User: The target is an mRNA interferase from Eubacteriales.

Target sequence: MMEIKRGDIWMVDFGPPEDNEDHLQHSIRPVVIVSNNRANEHSMVLHAVPLTSKINKKRYMPTHVFINGFQAEGLDRHSIALCEQLCCVRYGDLMRQVGKVSTFQMLKITLGMQIQLGMVGKYNE

Starting binder: SNKEKLLQKIEKYLKKKGNVSPDTQQRALQRVRRLLDEQGEDFDPDDIDEDDIEELVRLLIRYFQ

The two are predicted to dock like this:
Amino acid sequence: MMEIKRGDIWMVDFGPPEDNEDHLQHSIRPVVIVSNNRANEHSMVLHAVPLTSKINKKRYMPTHVFINGFQAEGLDRHSIALCEQLCCVRYGDLMRQVGKVSTFQMLKITLGMQIQLGMVGKYNE
Amino acid sequence: SNKEKLLQKIEKYLKKKGNVSPDTQQRALQRVRRLLDEQGEDFDPDDIDEDDIEELVRLLIRYFQ
């Protein structure tokens, strides 16, 4: 059984275009695993945030988190973590681990997800 | 400690913004501390560049607004 940890970067096969309409033509995408490790050990369903190398867009959105590729193991270029596209990933769709983000990068992704999910401020959630 | 060094950097940048109340600064620092306590201190604050600290500060401000 593959060992999958929060913060790992995996290539994921999101399935054939017929299931996702034609605008999702690159079915294999890198993602950061964001589900907790107890869930990762015991579930066939994981949660992840996709990465894009198209870094020239919307860097001012709080849910688009910059990932310095030279400070993340296994990356060879800068990326944006698209926290608003947090999604389920089936264990069987994980292809290979390509790296992992740093603890600091995971802190940024965590805040980006919390903003997207409305988990802001204890009394305003 | 690495956690305390990171918190000091974040506090410096929060004060630089000039429009963040002391209460919001304290809440932001407490939030980072809580998250780091859950994840450990396996990082070197000296390897984090200024742009990354500024992005974290923007995320924190947005989180408390």

All structures and binding effects here are inferred by computation, not observed.

The first mutant is E55F. Glu55, in the binder's third helix, forms a salt bridge with target Lys108 and a hydrogen bond to the backbone of target Phe66. Is this predicted to improve on the reference, the best design so far?

Advisor: No, it is a predicted step backward. Phe55 rests against the target's Val65 and Lys108 but makes neither polar bond. The added packing probably cannot repay the loss of the carboxylate.

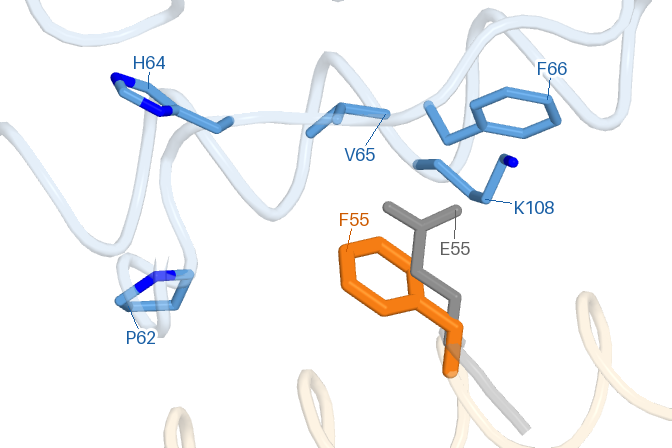
E55F beside target Val65, Phe66 and Lys108, with the old side chain gray, the new one orange and target residues blue. The close-ups each come from a single predicted structure, whose polar contacts are dashed; the text follows the consensus of the predictions, so the two can differ.

User: Leu6, in the first helix, lies against target Phe104. Does L6I make a better or a worse binder?

Advisor: A worse one, as modelled. Ile6 still meets Phe104, and contacts even appear elsewhere, so the interface doesn't explain it. Isoleucine branches close to the backbone and may fit this helix less well.

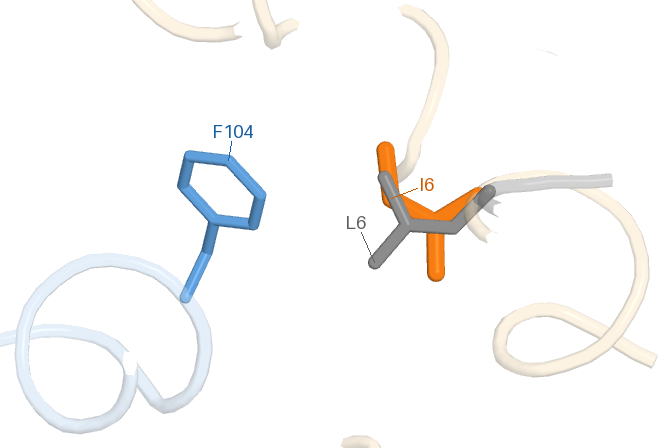
L6I with target Phe104.

User: In what direction would E55M, replacing the glutamate that holds target Lys108 and Phe66, move binding?

Advisor: Downward, by prediction. Met55 only grazes Phe66. Methionine is flexible and similar in length, which suggests that what matters is glutamate's charge and hydrogen bonding.

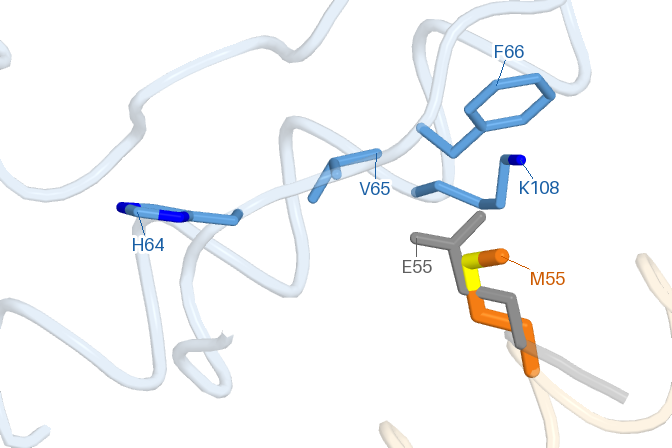
E55M near target Phe66 and Lys108.

User: Asp52, in the third helix, touches target Phe104 and pairs with target Lys108. Does D52W improve recognition?

Advisor: No, predicted recognition worsens sharply. The mutant has no reliable docked arrangement, so its contacts are unknown. Tryptophan removes a partner for the lysine and may be too bulky here.

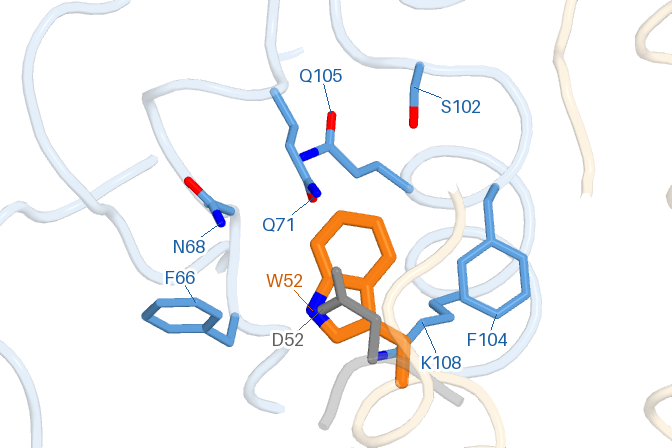
D52W near target Phe104 and Lys108.

User: Leu59, further along that helix, sits against target Lys108 and Leu111. Is L59I an improvement?

Advisor: No, it is predicted to be roughly equal, and the reference stays. Ile59 leans on target Pro62 instead, while other contacts come and go. A hydrophobic side chain of the same size appears to be tolerated.

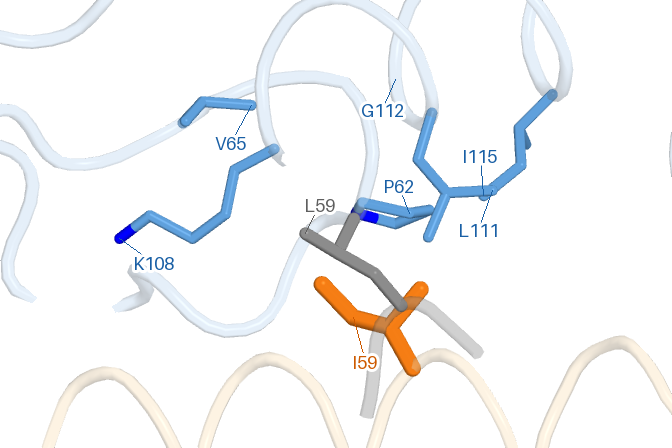
L59I among target Pro62, Lys108 and Leu111.

User: One mutant combines Q39N, D52P and E55D. Gln39, in a binder loop, touches target Thr103, while Asp52 and Glu55 both pair with target Lys108. Better or worse?

Advisor: A far worse binder in the prediction, with no trustworthy placement on the target. Proline could disturb the helix, and the shorter asparagine and aspartate could fall short of their partners, but no single substitution can be blamed.

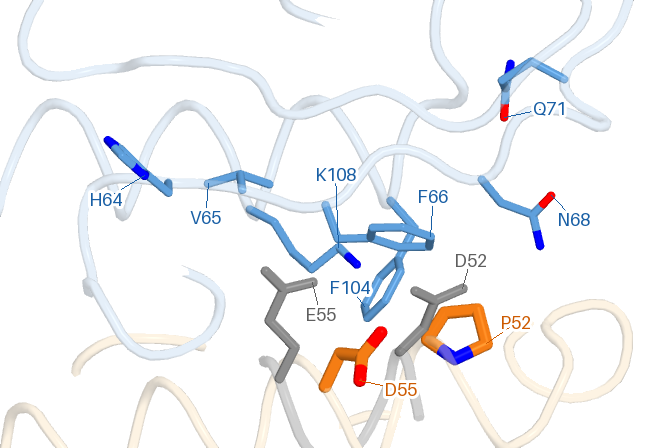
D52P and E55D near target Phe66, Phe104 and Lys108.

User: Arg62, near the end of the third helix, lies against target Ile115. Which way does R62N move binding?

Advisor: Upward, in the model, so this mutant becomes the reference. Asn62 keeps the Ile115 contact. Elsewhere, binder Gln39 gains hydrogen bonds to target Thr110 and the Leu107 backbone, and the backbone of binder Asp42 bonds to target Thr103. Shedding a long, charged side chain may let the binder settle differently, though the link is indirect.

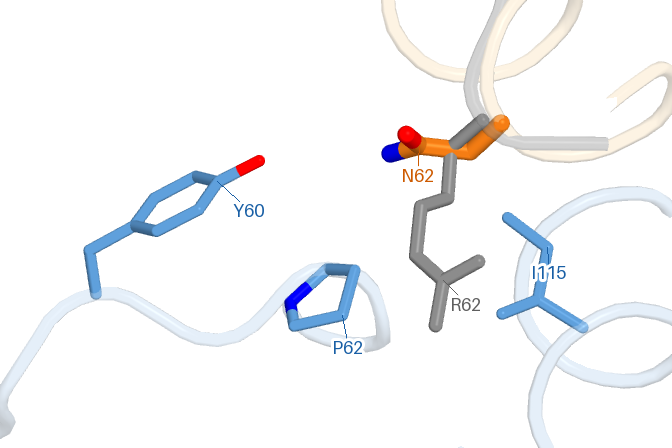
R62N with target Tyr60, Pro62 and Ile115.

User: In this reference, binder Leu59 touches target Val65, Lys108 and Leu111. Does L59A improve recognition?

Advisor: No, recognition is expected to worsen. Ala59 reaches only target Pro62, and the new hydrogen bonds from binder Gln39 and Asp42 vanish. Since isoleucine is tolerated, this position probably needs more hydrophobic bulk than a methyl group.

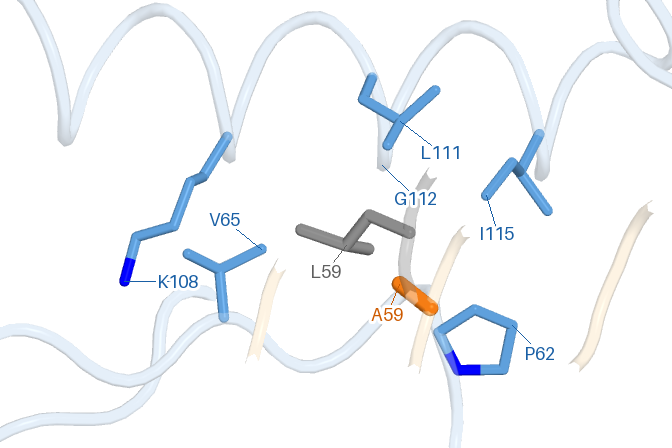
L59A among target Pro62, Val65, Lys108 and Leu111.

User: Binder Glu55 still bonds to the target's Phe66 backbone and Lys108. Does E55R improve on the reference?

Advisor: No, it is a large predicted step backward. Arg55 lies against Phe66 but loses both bonds. Reversing the charge likely turns attraction to Lys108 into repulsion.

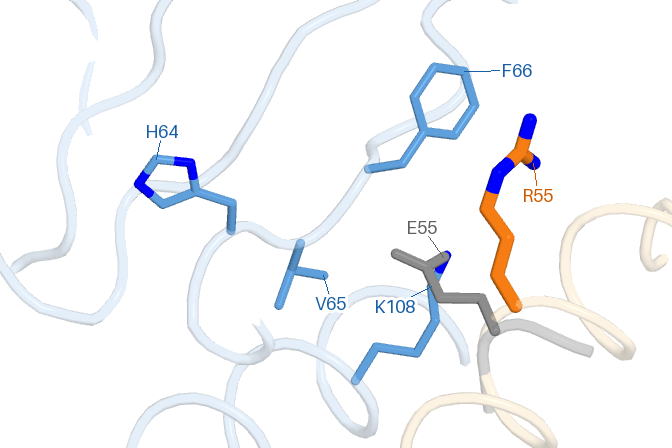
E55R near target Phe66 and Lys108.

User: Phe43, in the loop before the third helix, contacts target Phe104. Does F43L give a better or a worse binder?

Advisor: A worse one, by computation. Leu43 touches target Thr103 and Phe104, but binder Gln39 and Asp42 lose their hydrogen bonds to the target. The aromatic ring may help hold this loop in shape.

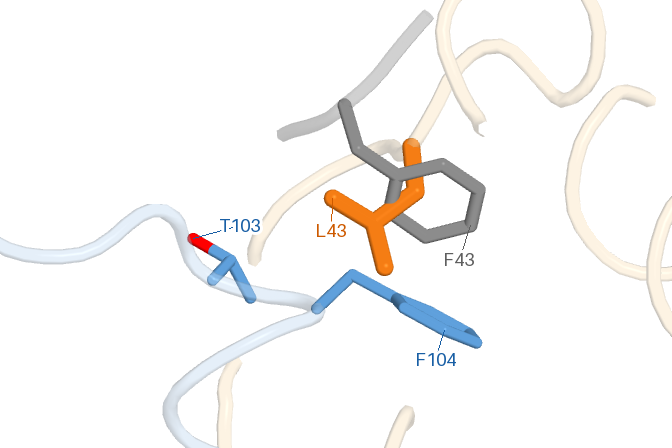
F43L with target Thr103 and Phe104, the old binder overlaid on the new pose.

User: Where does E55Y take binding, with tyrosine replacing the glutamate bonded to target Phe66 and Lys108?

Advisor: Steeply downward, as predicted. Tyr55 merely brushes target Met61, His64 and Lys108. Its hydroxyl apparently cannot stand in for a carboxylate, consistent with the other replacements lacking a negative charge.

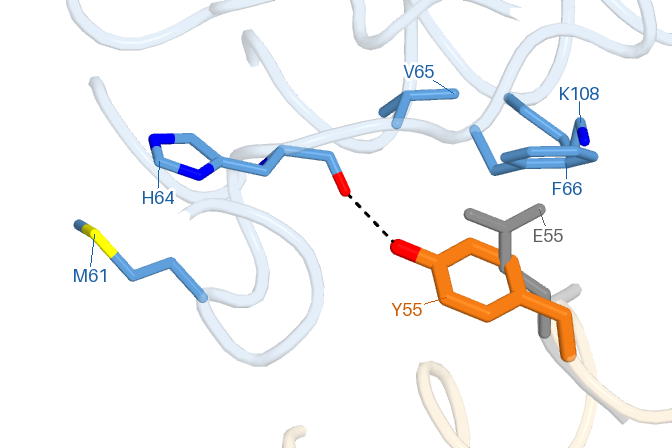
E55Y near target Met61, His64 and Lys108.

User: Binder Leu6 still rests on target Phe104. Does L6W improve recognition?

Advisor: No, modelled recognition is much worse. Trp6 keeps that contact, but the hydrogen bonds from binder Gln39 and Asp42 are lost. Taken with isoleucine, this suggests a snug site suited to leucine's shape, where a large ring may displace the neighboring loop.

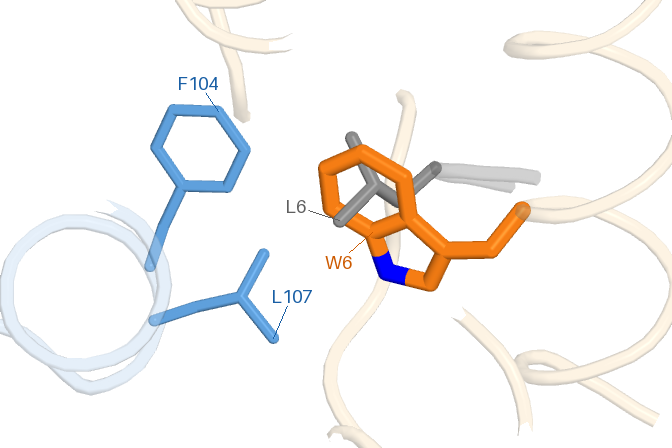
L6W with target Phe104 and Leu107.

User: Tyr63, at the end of the third helix, touches target Gln114, Met119, Val120 and Gly121, with a backbone hydrogen bond to Gly121. Is Y63V an improvement?

Advisor: Yes, a predicted improvement, and it joins R62N in the reference. The binder shifts on the target. Val63 nestles against target Ile115 and Val120, and its backbone now bonds to that of target Lys122. Binder Leu36 reaches target Leu107, though some contacts with target Phe104 are lost. A compact hydrophobic residue may seat the helix end better.

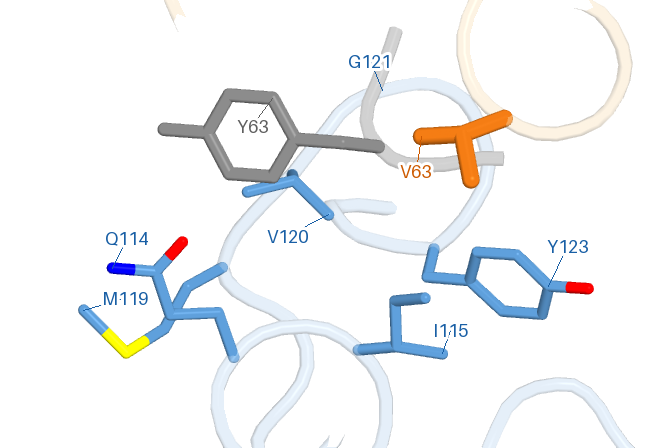
Y63V near target Gln114, Ile115, Val120 and Gly121.

User: Next door, binder Phe64 lies against target Gly121. Is the F64W mutant a better or a worse binder?

Advisor: Worse, according to the prediction. Trp64 finds no consistent contact with the target. The larger ring may not fit where phenylalanine meets the glycine.

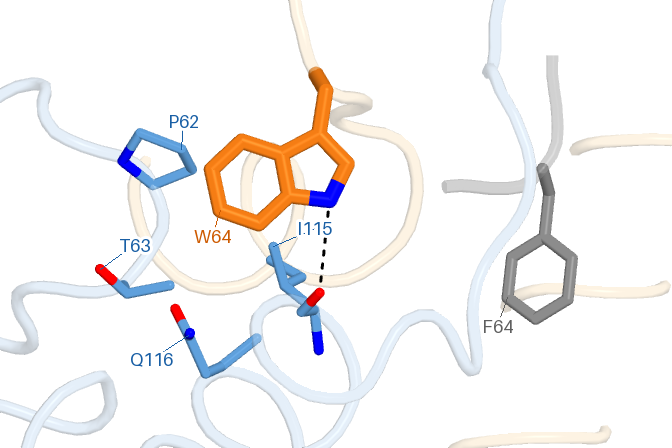
F64W near target Pro62, Ile115 and Gln116, the old binder overlaid on the new pose.

User: Ile53, early in the third helix, only skims target Phe104. In what direction does I53R move binding?

Advisor: Downward, in the model. Arg53 skims Phe104 too, so its own contacts explain little. Elsewhere, binder Glu55 loses the salt bridge it makes to target Arg59 in this reference. Added positive charge may be unwelcome among the acidic residues facing the target's basic ones.

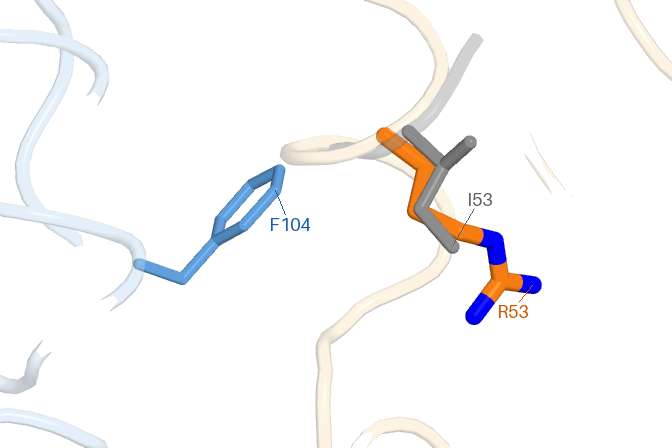
I53R with target Phe104.

User: Another mutant combines F43Q, I48L and D52E. In the binder's loop, Phe43 now touches target Thr103 and Ile48 touches target Phe104. Binder Asp52 makes only glancing contact with target Phe66, Gln71, Phe104 and Lys108. Does recognition improve?

Advisor: No, it is predicted to worsen. Gln43 hydrogen-bonds to target Ser102 and the backbone of Thr103 and Phe104, and Leu48 stays on Phe104. Glu52 pairs with target Lys108 and bonds to the target's Asn68 backbone. Binder Glu55, however, loses target Arg59. New polar bonds may not repay the cost of shedding water, but the substitutions' effects cannot be separated.

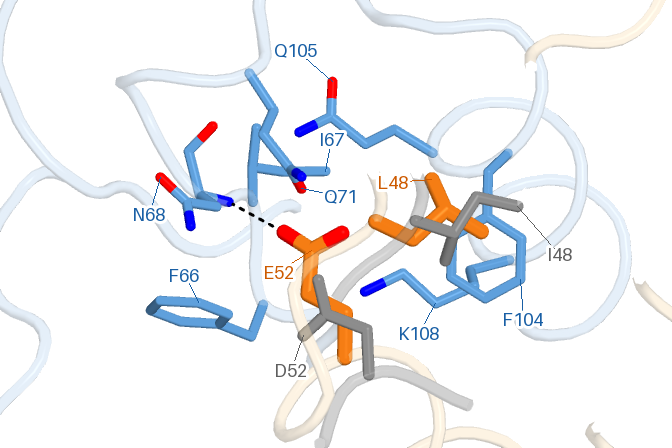
D52E and I48L near target Asn68, Phe104 and Lys108.

User: Leu35, in the second helix, covers target Leu107, Thr110 and Leu111. Does L35R improve on the reference?

Advisor: No, the two are predicted to be roughly equal, so the leucine stays. Arg35 keeps only Leu107, while binder Val32 gains a contact with that same residue. Arginine's hydrocarbon stem may partly replace leucine.

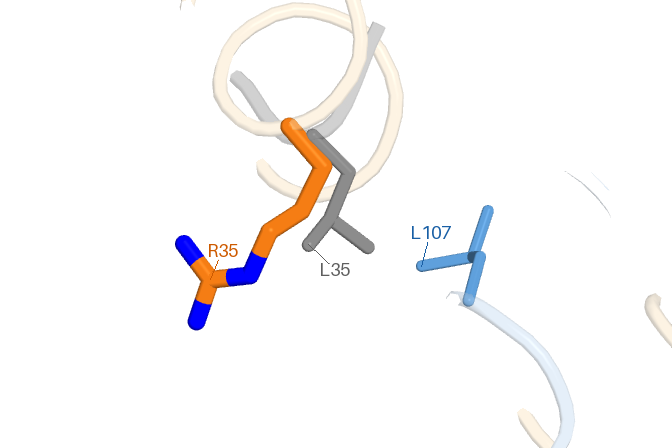
L35R with target Leu107, the old binder overlaid on the new pose.

User: Gln26, also in the second helix, has no lasting contact with the target. Does Q26E make the binder better or worse?

Advisor: Neither; predicted binding stays comparable and the reference is unchanged. Glu26 also stays clear of the target, which probably explains why its charge matters little.

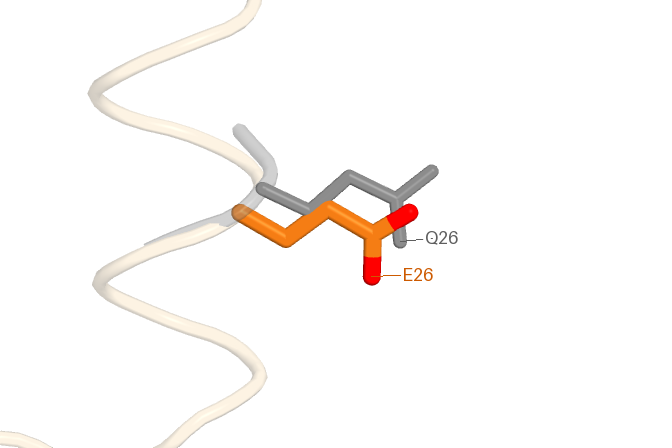
Q26E, with no target residue near enough to be drawn.

User: Consider R31Y, L36V and L56F together. In the second helix, Arg31 hydrogen-bonds to target Gln114 and touches target Val120, and Leu36 touches target Leu107. In the third, Leu56 lies on target Phe104. Which way does binding move?

Advisor: Upward, by prediction, and all three substitutions enter the reference. Tyr31 keeps the hydrogen bond and lies against target Leu111, Gln114 and Val120. Phe56 spans target Phe104, Lys108 and Leu111, while Val36 scarcely reaches Leu107. Binder Asn62 also gains a hydrogen bond to target Lys122. The rings plausibly cover the hydrophobic face more fully, but no substitution can be credited alone.

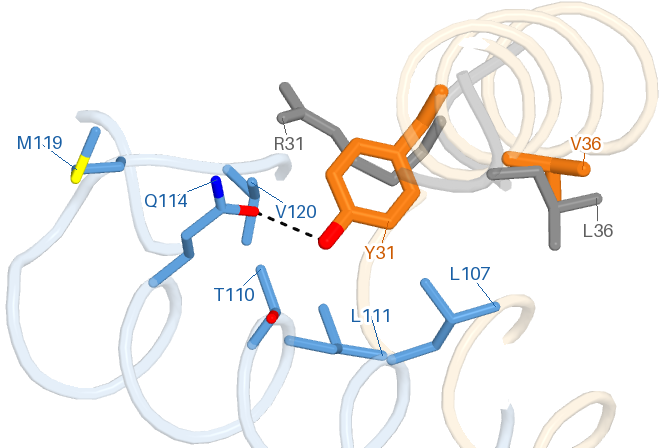
R31Y and L36V near target Leu107, Leu111, Gln114 and Val120.

User: Which design is best overall?

Advisor: That last mutant, carrying R31Y, L36V, L56F, R62N and Y63V. It is predicted to bind far better than the starting design, with a confidently modelled interface.

Final binder: SNKEKLLQKIEKYLKKKGNVSPDTQQRALQYVRRLVDEQGEDFDPDDIDEDDIEEFVRLLINVFQ

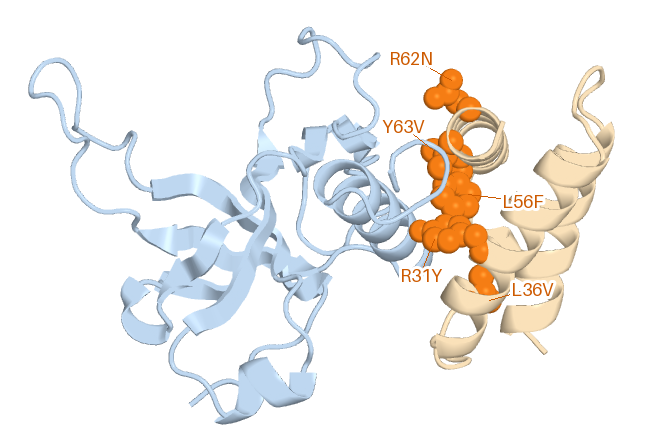
The final complex, with the target pale blue, the binder pale orange and side chains that differ from the start as orange spheres.

User: What does this target want from a binder?

Advisor: The predictions favor hydrophobic cover for the target helix bearing Phe104, Leu107, Leu111 and Ile115. Binder Leu6, Ile48, Ile53 and Phe56 gather around Phe104, binder Leu35 meets Leu107, and binder Tyr31, Phe56 and Leu59 cover Leu111. Position 6 does best with leucine, 59 with leucine or isoleucine, and 43 and 64 with phenylalanine. The rings at 31 and 56 are supported only as part of a combined change.

Beside that patch, the predictions favor acidic side chains: binder Asp52 and Glu55 face the target's Lys108 and Arg59. At the end of the binder's third helix, compact Asn62 and Val63 suit the target loop around Val120 and Lys122.

The choices to avoid are a neutral or positive residue at binder position 55, tryptophan at 6, 52 or 64, arginine at 53 and alanine at 59. Additional contacts alone do not guarantee better predicted binding.